Scientist: The target is an HTH araC/xylS-type domain-containing protein from Sphingobacterium cellulitidis.

Target sequence: MKNISPNTKQEIVEKIQAWKKKKSYLRSDYSLNAFCGEIGYNYKYLSFIINQEFNCDFPTFINNLRFLNMIEIVDALEENQFYKLEAVAKASGFSTYAKFAHFIRTNMGLSPKDYFLIRKKTKFLISLGSLP

Starting antibody Fv, numbered sequentially along each chain (H: heavy, L: light; target residues have no prefix): VH: QVQLQQSDAELVKPGASVKISCKASGYIFMNVPMHWAKQKPEQGLEWIGYIITDNGETKYNEKFKGKATLTADKSSSTAYMQLNSLTSEDSAVYFCKREHDAHWGQGTTLTVSS VL: DIQMTQSPASLSVSVGETVTITCRASENIKKYLAWYQQKQGKSPQLLVYAADNLLDGVPSRFSGSGSGTQYSLKINSLQSEDFGSYYCQHLDEYTWTFGGGTRLEIK

Colleague: All structures and binding effects here are computed, not measured.

Scientist: In the first trial, is H:A102S with L:Y94K neutral for binding?

Colleague: Yes, it is predicted to be neutral, so the starting design remains the current lead. The alanine in CDR-H3 rests against L110, while serine only grazes G109 and L110. Lysine in CDR-L3 loses the tyrosine's contact with L125. Framework H:R98 gains contact with M108, which may compensate.

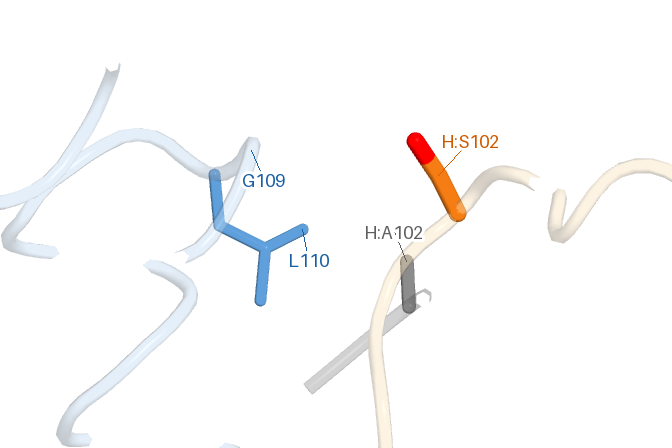
H:A102S beside target G109 and L110, with the old side chain gray, the new one orange and target residues blue. These views use one predicted model apiece and draw its polar contacts as dashes; the text goes by what most predictions agree on, which may be fewer bonds.

Scientist: Does H:Y50F with L:N53D bind more poorly than the current lead?

Colleague: No, predicted binding is comparable, and neither change is kept. Both rings at H:50 in CDR-H2 lie against L125, so the hydroxyl seems dispensable. In CDR-L2, an asparagine that brushes L117 becomes an aspartate forming a salt bridge with K121, without a net benefit.

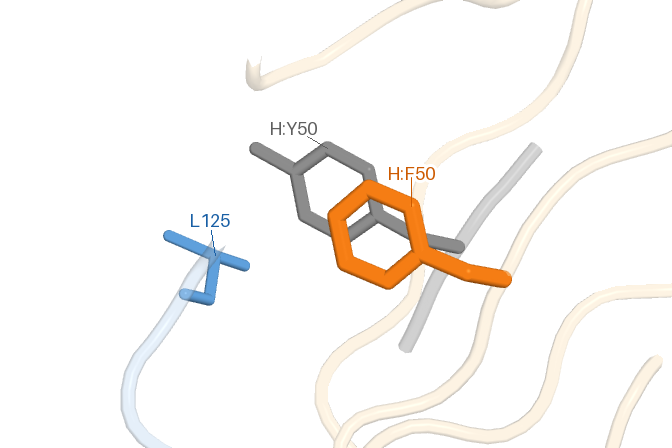
H:Y50F beside target L125.

Scientist: Is H:D54F with L:L55M an improvement?

Colleague: No, it is a predicted regression and is dropped. In the current lead, H:D54 in CDR-H2 hydrogen-bonds to S130, and L:L55 in CDR-L2 sits against L110 and D114. Phenylalanine cannot make that bond, and methionine is more flexible than leucine, but the variant has no reliable pose to show what matters.

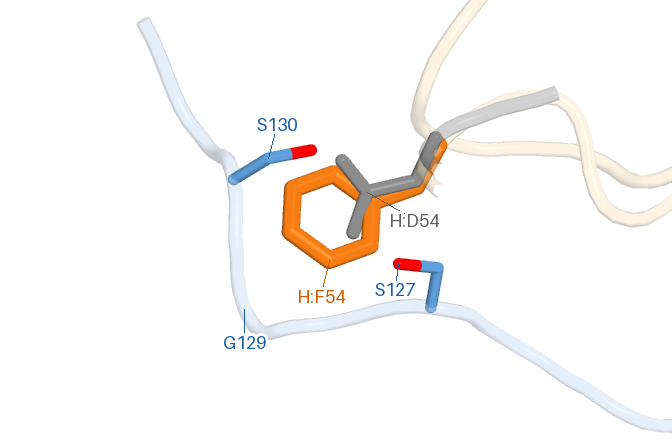
H:D54F laid onto the earlier design's pose, near target S127, G129 and S130.

Scientist: Is H:P33F with L:N53T neutral?

Colleague: Yes, in the predictions, so the current lead stands. Proline in CDR-H1 touches I126, whereas neither new residue holds a steady contact. H:Y50 and H:E99 also stop packing against L125. The contacts don't explain why these losses are tolerated.

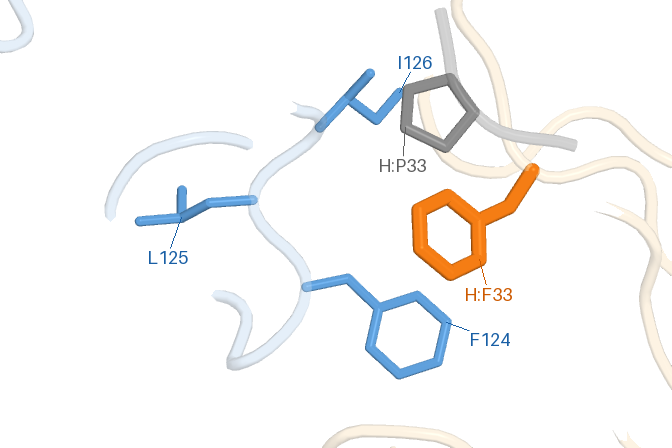
H:P33F near target F124, L125 and I126.

Scientist: Does L:L54R with L:L91P weaken binding?

Colleague: No, computed binding is similar, and we keep neither. Position L:54 in CDR-L2 only skims D114, even as a positively charged arginine. Proline in CDR-L3 gives up the leucine's contacts with T122 and F124, which suggests they contribute little.

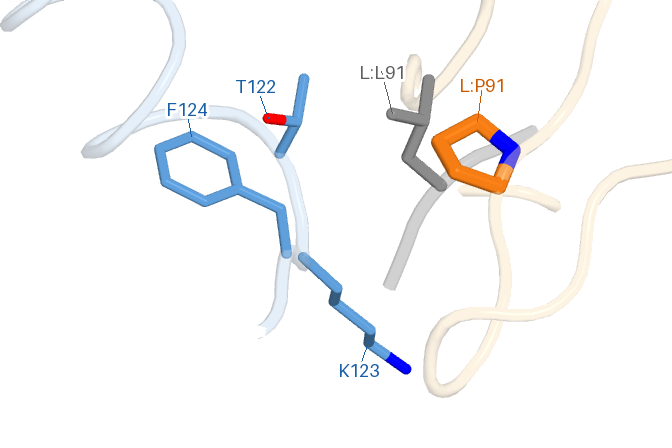
L:L91P near target T122, K123 and F124.

Scientist: Does H:Y50Q with L:A50Q improve binding?

Colleague: No, predicted binding is worse, so both are discarded. The tyrosine covers L125, and the alanine in CDR-L2 sits against K121. Glutamine may be a poor substitute for a ring or too large for the alanine's place. Without a dependable pose, either explanation is a guess.

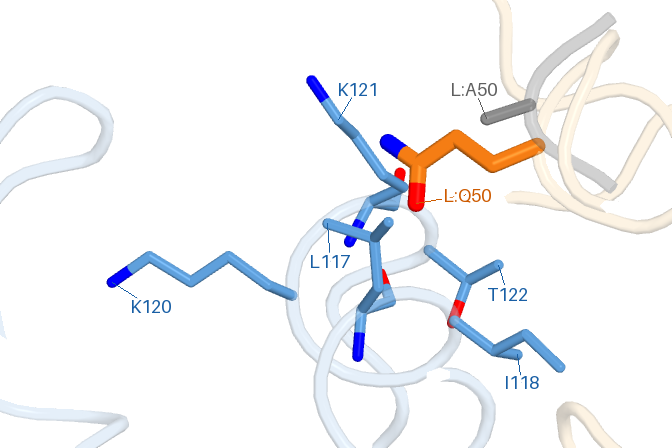
L:A50Q laid onto the earlier design's pose, near target L117, I118, K120, K121 and T122.

Scientist: Are H:D54E and H:E99D neutral together?

Colleague: Yes, they are modelled as neutral and are not retained. The longer acid at H:54 loses the hydrogen bond to S130. The shorter one in CDR-H3 still touches L125 but loses F124 and the bond to the L125 backbone. Neither bond appears essential.

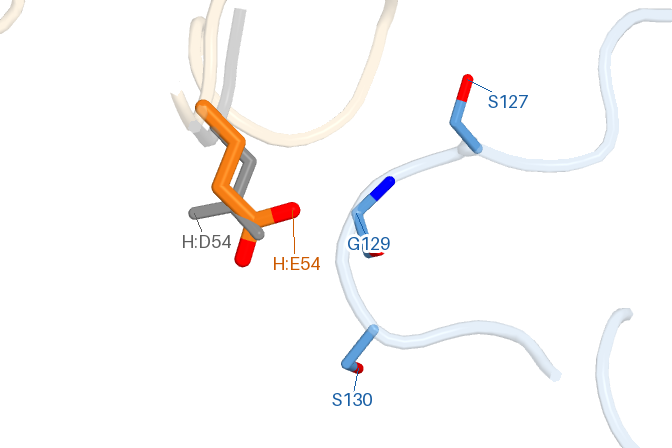
H:D54E near target S127, G129 and S130.

Scientist: Is H:F29L with L:E93G a poorer binder?

Colleague: No, it is predicted to bind more strongly and becomes the current lead. In CDR-H1, leucine reaches the hydrophobic L68, where phenylalanine has no steady contact. In CDR-L3, glycine gives up the glutamate's contact with K123 and only brushes T122, L125 and I126.

The pose also shifts: H:H100 now packs against R119 and T122, and L:Y32 against L125, while H:Y50 leaves L125 and H:R98 loses its bond to N107. The benefit may come from this reseating, but neither change can be credited alone.

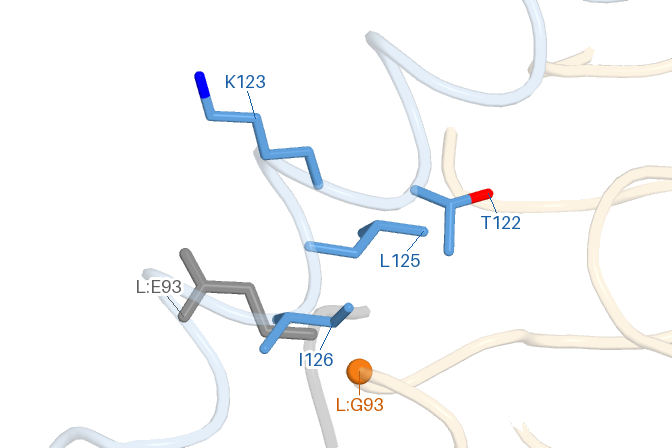
L:E93G near target T122, K123, L125 and I126.

Scientist: Does H:H100Y with H:D101S represent an improvement?

Colleague: Yes, a predicted improvement, and both CDR-H3 changes carry forward. Tyrosine loses the histidine's hydrogen bond to R119 but keeps its packing against Y115, R119 and T122 and adds I118. Serine hydrogen-bonds to the backbone of M108, a residue the aspartate merely rests against. A larger ring and a small hydrogen-bond donor plausibly suit this surface, though their effects aren't separated.

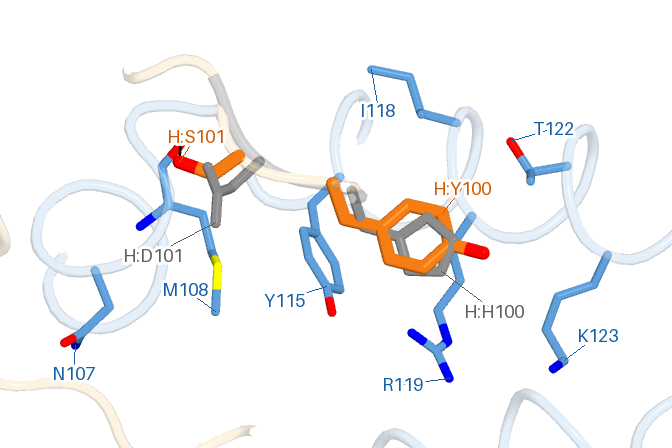
H:H100Y and H:D101S with target N107, M108, Y115, I118, R119, T122 and K123.

Scientist: Is H:L29D with L:A50S neutral?

Colleague: No, it is predicted to be beneficial and becomes the current lead. Aspartate leaves L68 and only grazes I71 and R119, while serine sits against K121 as alanine does. The new contacts lie elsewhere: H:Y27 takes over L68, H:Q3 bonds to the T106 backbone, and L:Y32 bonds to the K121 backbone. The changes may work indirectly, by letting neighbours settle.

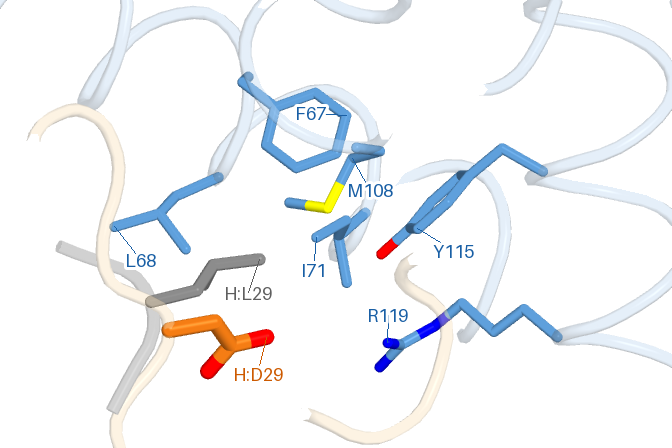
H:L29D near target F67, L68, I71, M108, Y115 and R119.

Scientist: Does H:H103N with L:D56K bind less well?

Colleague: No, expected binding is comparable, and the current lead stays. In CDR-H3, asparagine trades the histidine's bonds to the T106 and G109 backbones for one to N107, and H:S101 loses its bond to M108. In CDR-L2, lysine gives up the aspartate's bond to S111 and salt bridge with K113, but removes a like charge beside D114. These effects may offset each other.

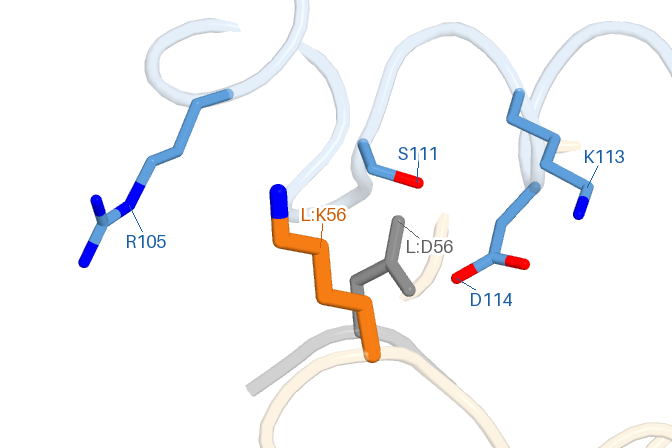
L:D56K near target R105, S111, K113 and D114.

Scientist: Is L:Y49D with L:D92N an improvement?

Colleague: No, predicted binding is neither better nor worse, so neither is adopted. The framework tyrosine bonds to D114 and lies across L117 and I118. Aspartate keeps only I118 and forms a salt bridge with K121, perhaps compensating, although L:Y32 loses its bond to that lysine and L:S50 its contact. In CDR-L3, L:92 loses only a faint touch on L125.

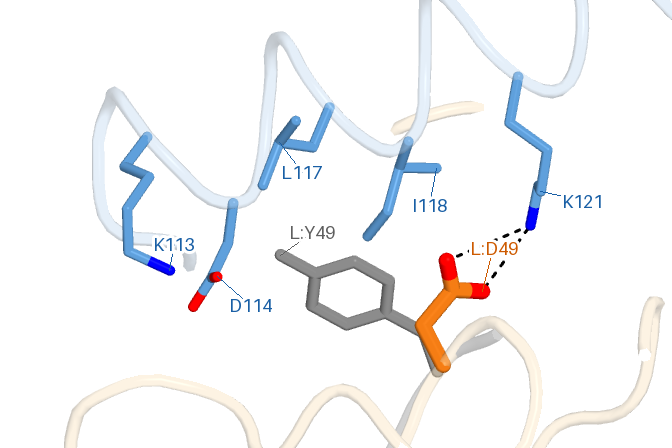
L:Y49D near target K113, D114, L117, I118 and K121.

Scientist: Is L:L55F with L:G93R neutral?

Colleague: No, it is predicted to be strongly detrimental and is dropped. Phenylalanine keeps L110 but loses D114, and arginine reaches G129 where glycine skims T122, L125 and I126. Neighbouring L:D56 trades its bonds with S111 and K113 for a salt bridge with R105, and H:Q3 loses its bond to T106. Added bulk at either site may unseat the binder.

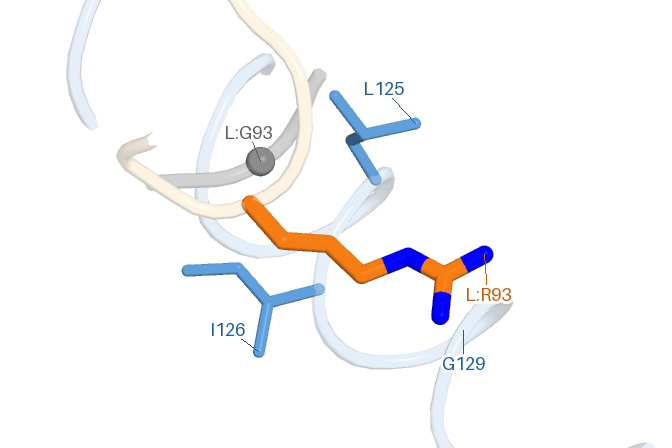
L:G93R near target L125, I126 and G129.

Scientist: Does H:Y100F with L:Y32W bind more poorly?

Colleague: No, modelled binding is about equal, and the current lead holds. Phenylalanine covers Y115, R119 and T122 as tyrosine does, plus I118 and K123, suggesting the ring matters more than the hydroxyl. Tryptophan in CDR-L1 keeps K121 and L125 and reaches L131, but loses the bond to the K121 backbone.

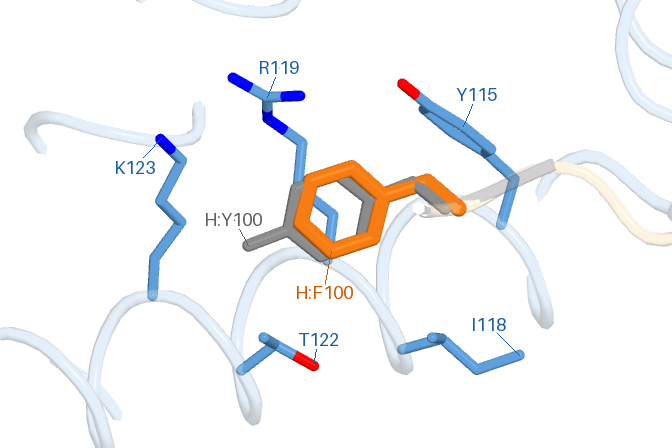
H:Y100F with target Y115, I118, R119, T122 and K123.

Scientist: Does H:Y100D with H:S101D improve binding?

Colleague: No, it is a large predicted regression, with no trustworthy pose, and is discarded. It removes the ring against Y115, R119 and T122 and the hydroxyl suited to bonding with M108. Earlier designs accommodate H:D101, so I suspect the lost ring or the adjacent negative charges, though this trial cannot distinguish them.

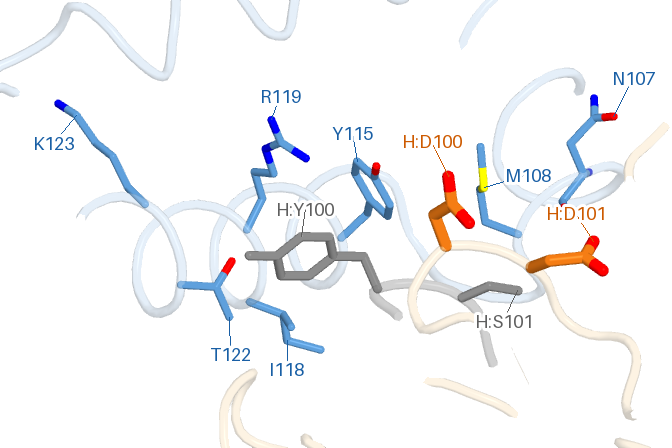
H:Y100D and H:S101D laid onto the earlier design's pose, near target N107, M108, Y115, I118, R119, T122 and K123.

Scientist: Is L:D56E with L:L91E neutral?

Colleague: Yes, neutral as predicted, so neither is kept. Glutamate at L:56 switches the salt bridge from K113 to R105, keeps the bond to S111 and remains near the like charge of D114. Position L:91 makes only glancing contact with either side chain, which may explain its tolerance.

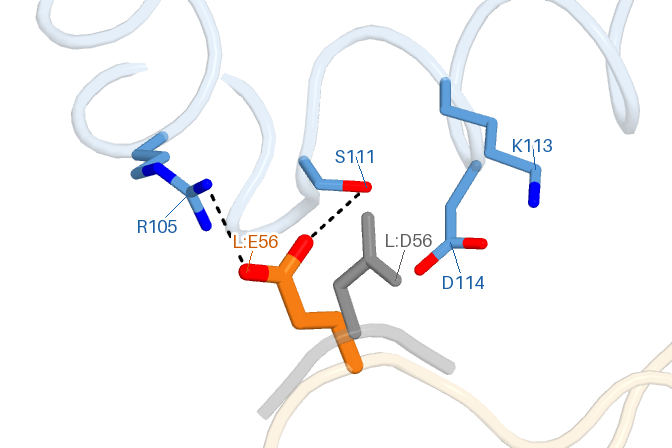
L:D56E near target R105, S111, K113 and D114.

Scientist: Which design is best overall?

Colleague: The one carrying H:F29D, H:H100Y, H:D101S, L:A50S and L:E93G. It is predicted to bind far better than the start, with a confidently modelled interface.

Its sequence is: VH: QVQLQQSDAELVKPGASVKISCKASGYIDMNVPMHWAKQKPEQGLEWIGYIITDNGETKYNEKFKGKATLTADKSSSTAYMQLNSLTSEDSAVYFCKREYSAHWGQGTTLTVSS VL: DIQMTQSPASLSVSVGETVTITCRASENIKKYLAWYQQKQGKSPQLLVYSADNLLDGVPSRFSGSGSGTQYSLKINSLQSEDFGSYYCQHLDGYTWTFGGGTRLEIK

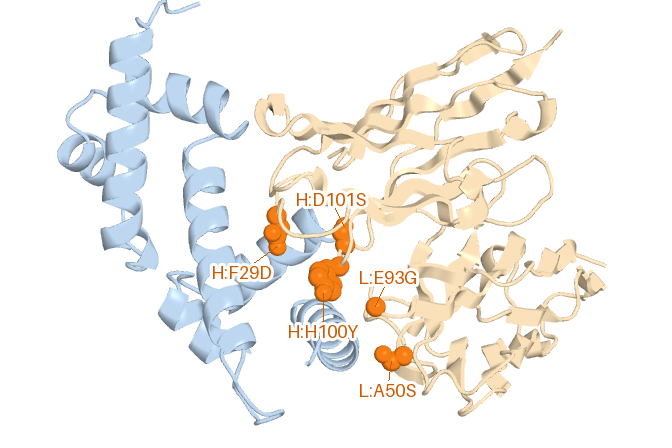
The whole final complex, with the target pale blue, the binder pale orange and side chains that differ from the start as orange spheres.

Scientist: What does this target want from a binder?

Colleague: The predictions favor aromatic rings on its helices. Tyrosine or phenylalanine at H:100 covers Y115, R119 and T122. H:Y27 lies against N64, F67, L68, F103, N107 and M108, though no trial changes it, and a ring at L:32 meets K121 and L125.

They also favor hydrogen bonds to the target backbone from T106 to G109, supplied by H:Q3, H:S101, H:A102 and H:H103. On the light chain, they favor leucine at L:55 against L110 and D114, a small residue at L:50 and glycine at L:93. L:Y49 and L:D56 make extensive contacts but tolerate replacement, and variants with new salt bridges bring no predicted gain.

Avoid aspartates at both H:100 and H:101, and be wary of bulk at L:55, L:93 or H:54 and glutamine at H:50 or L:50. Each warning comes from paired changes, so the individual culprits remain uncertain.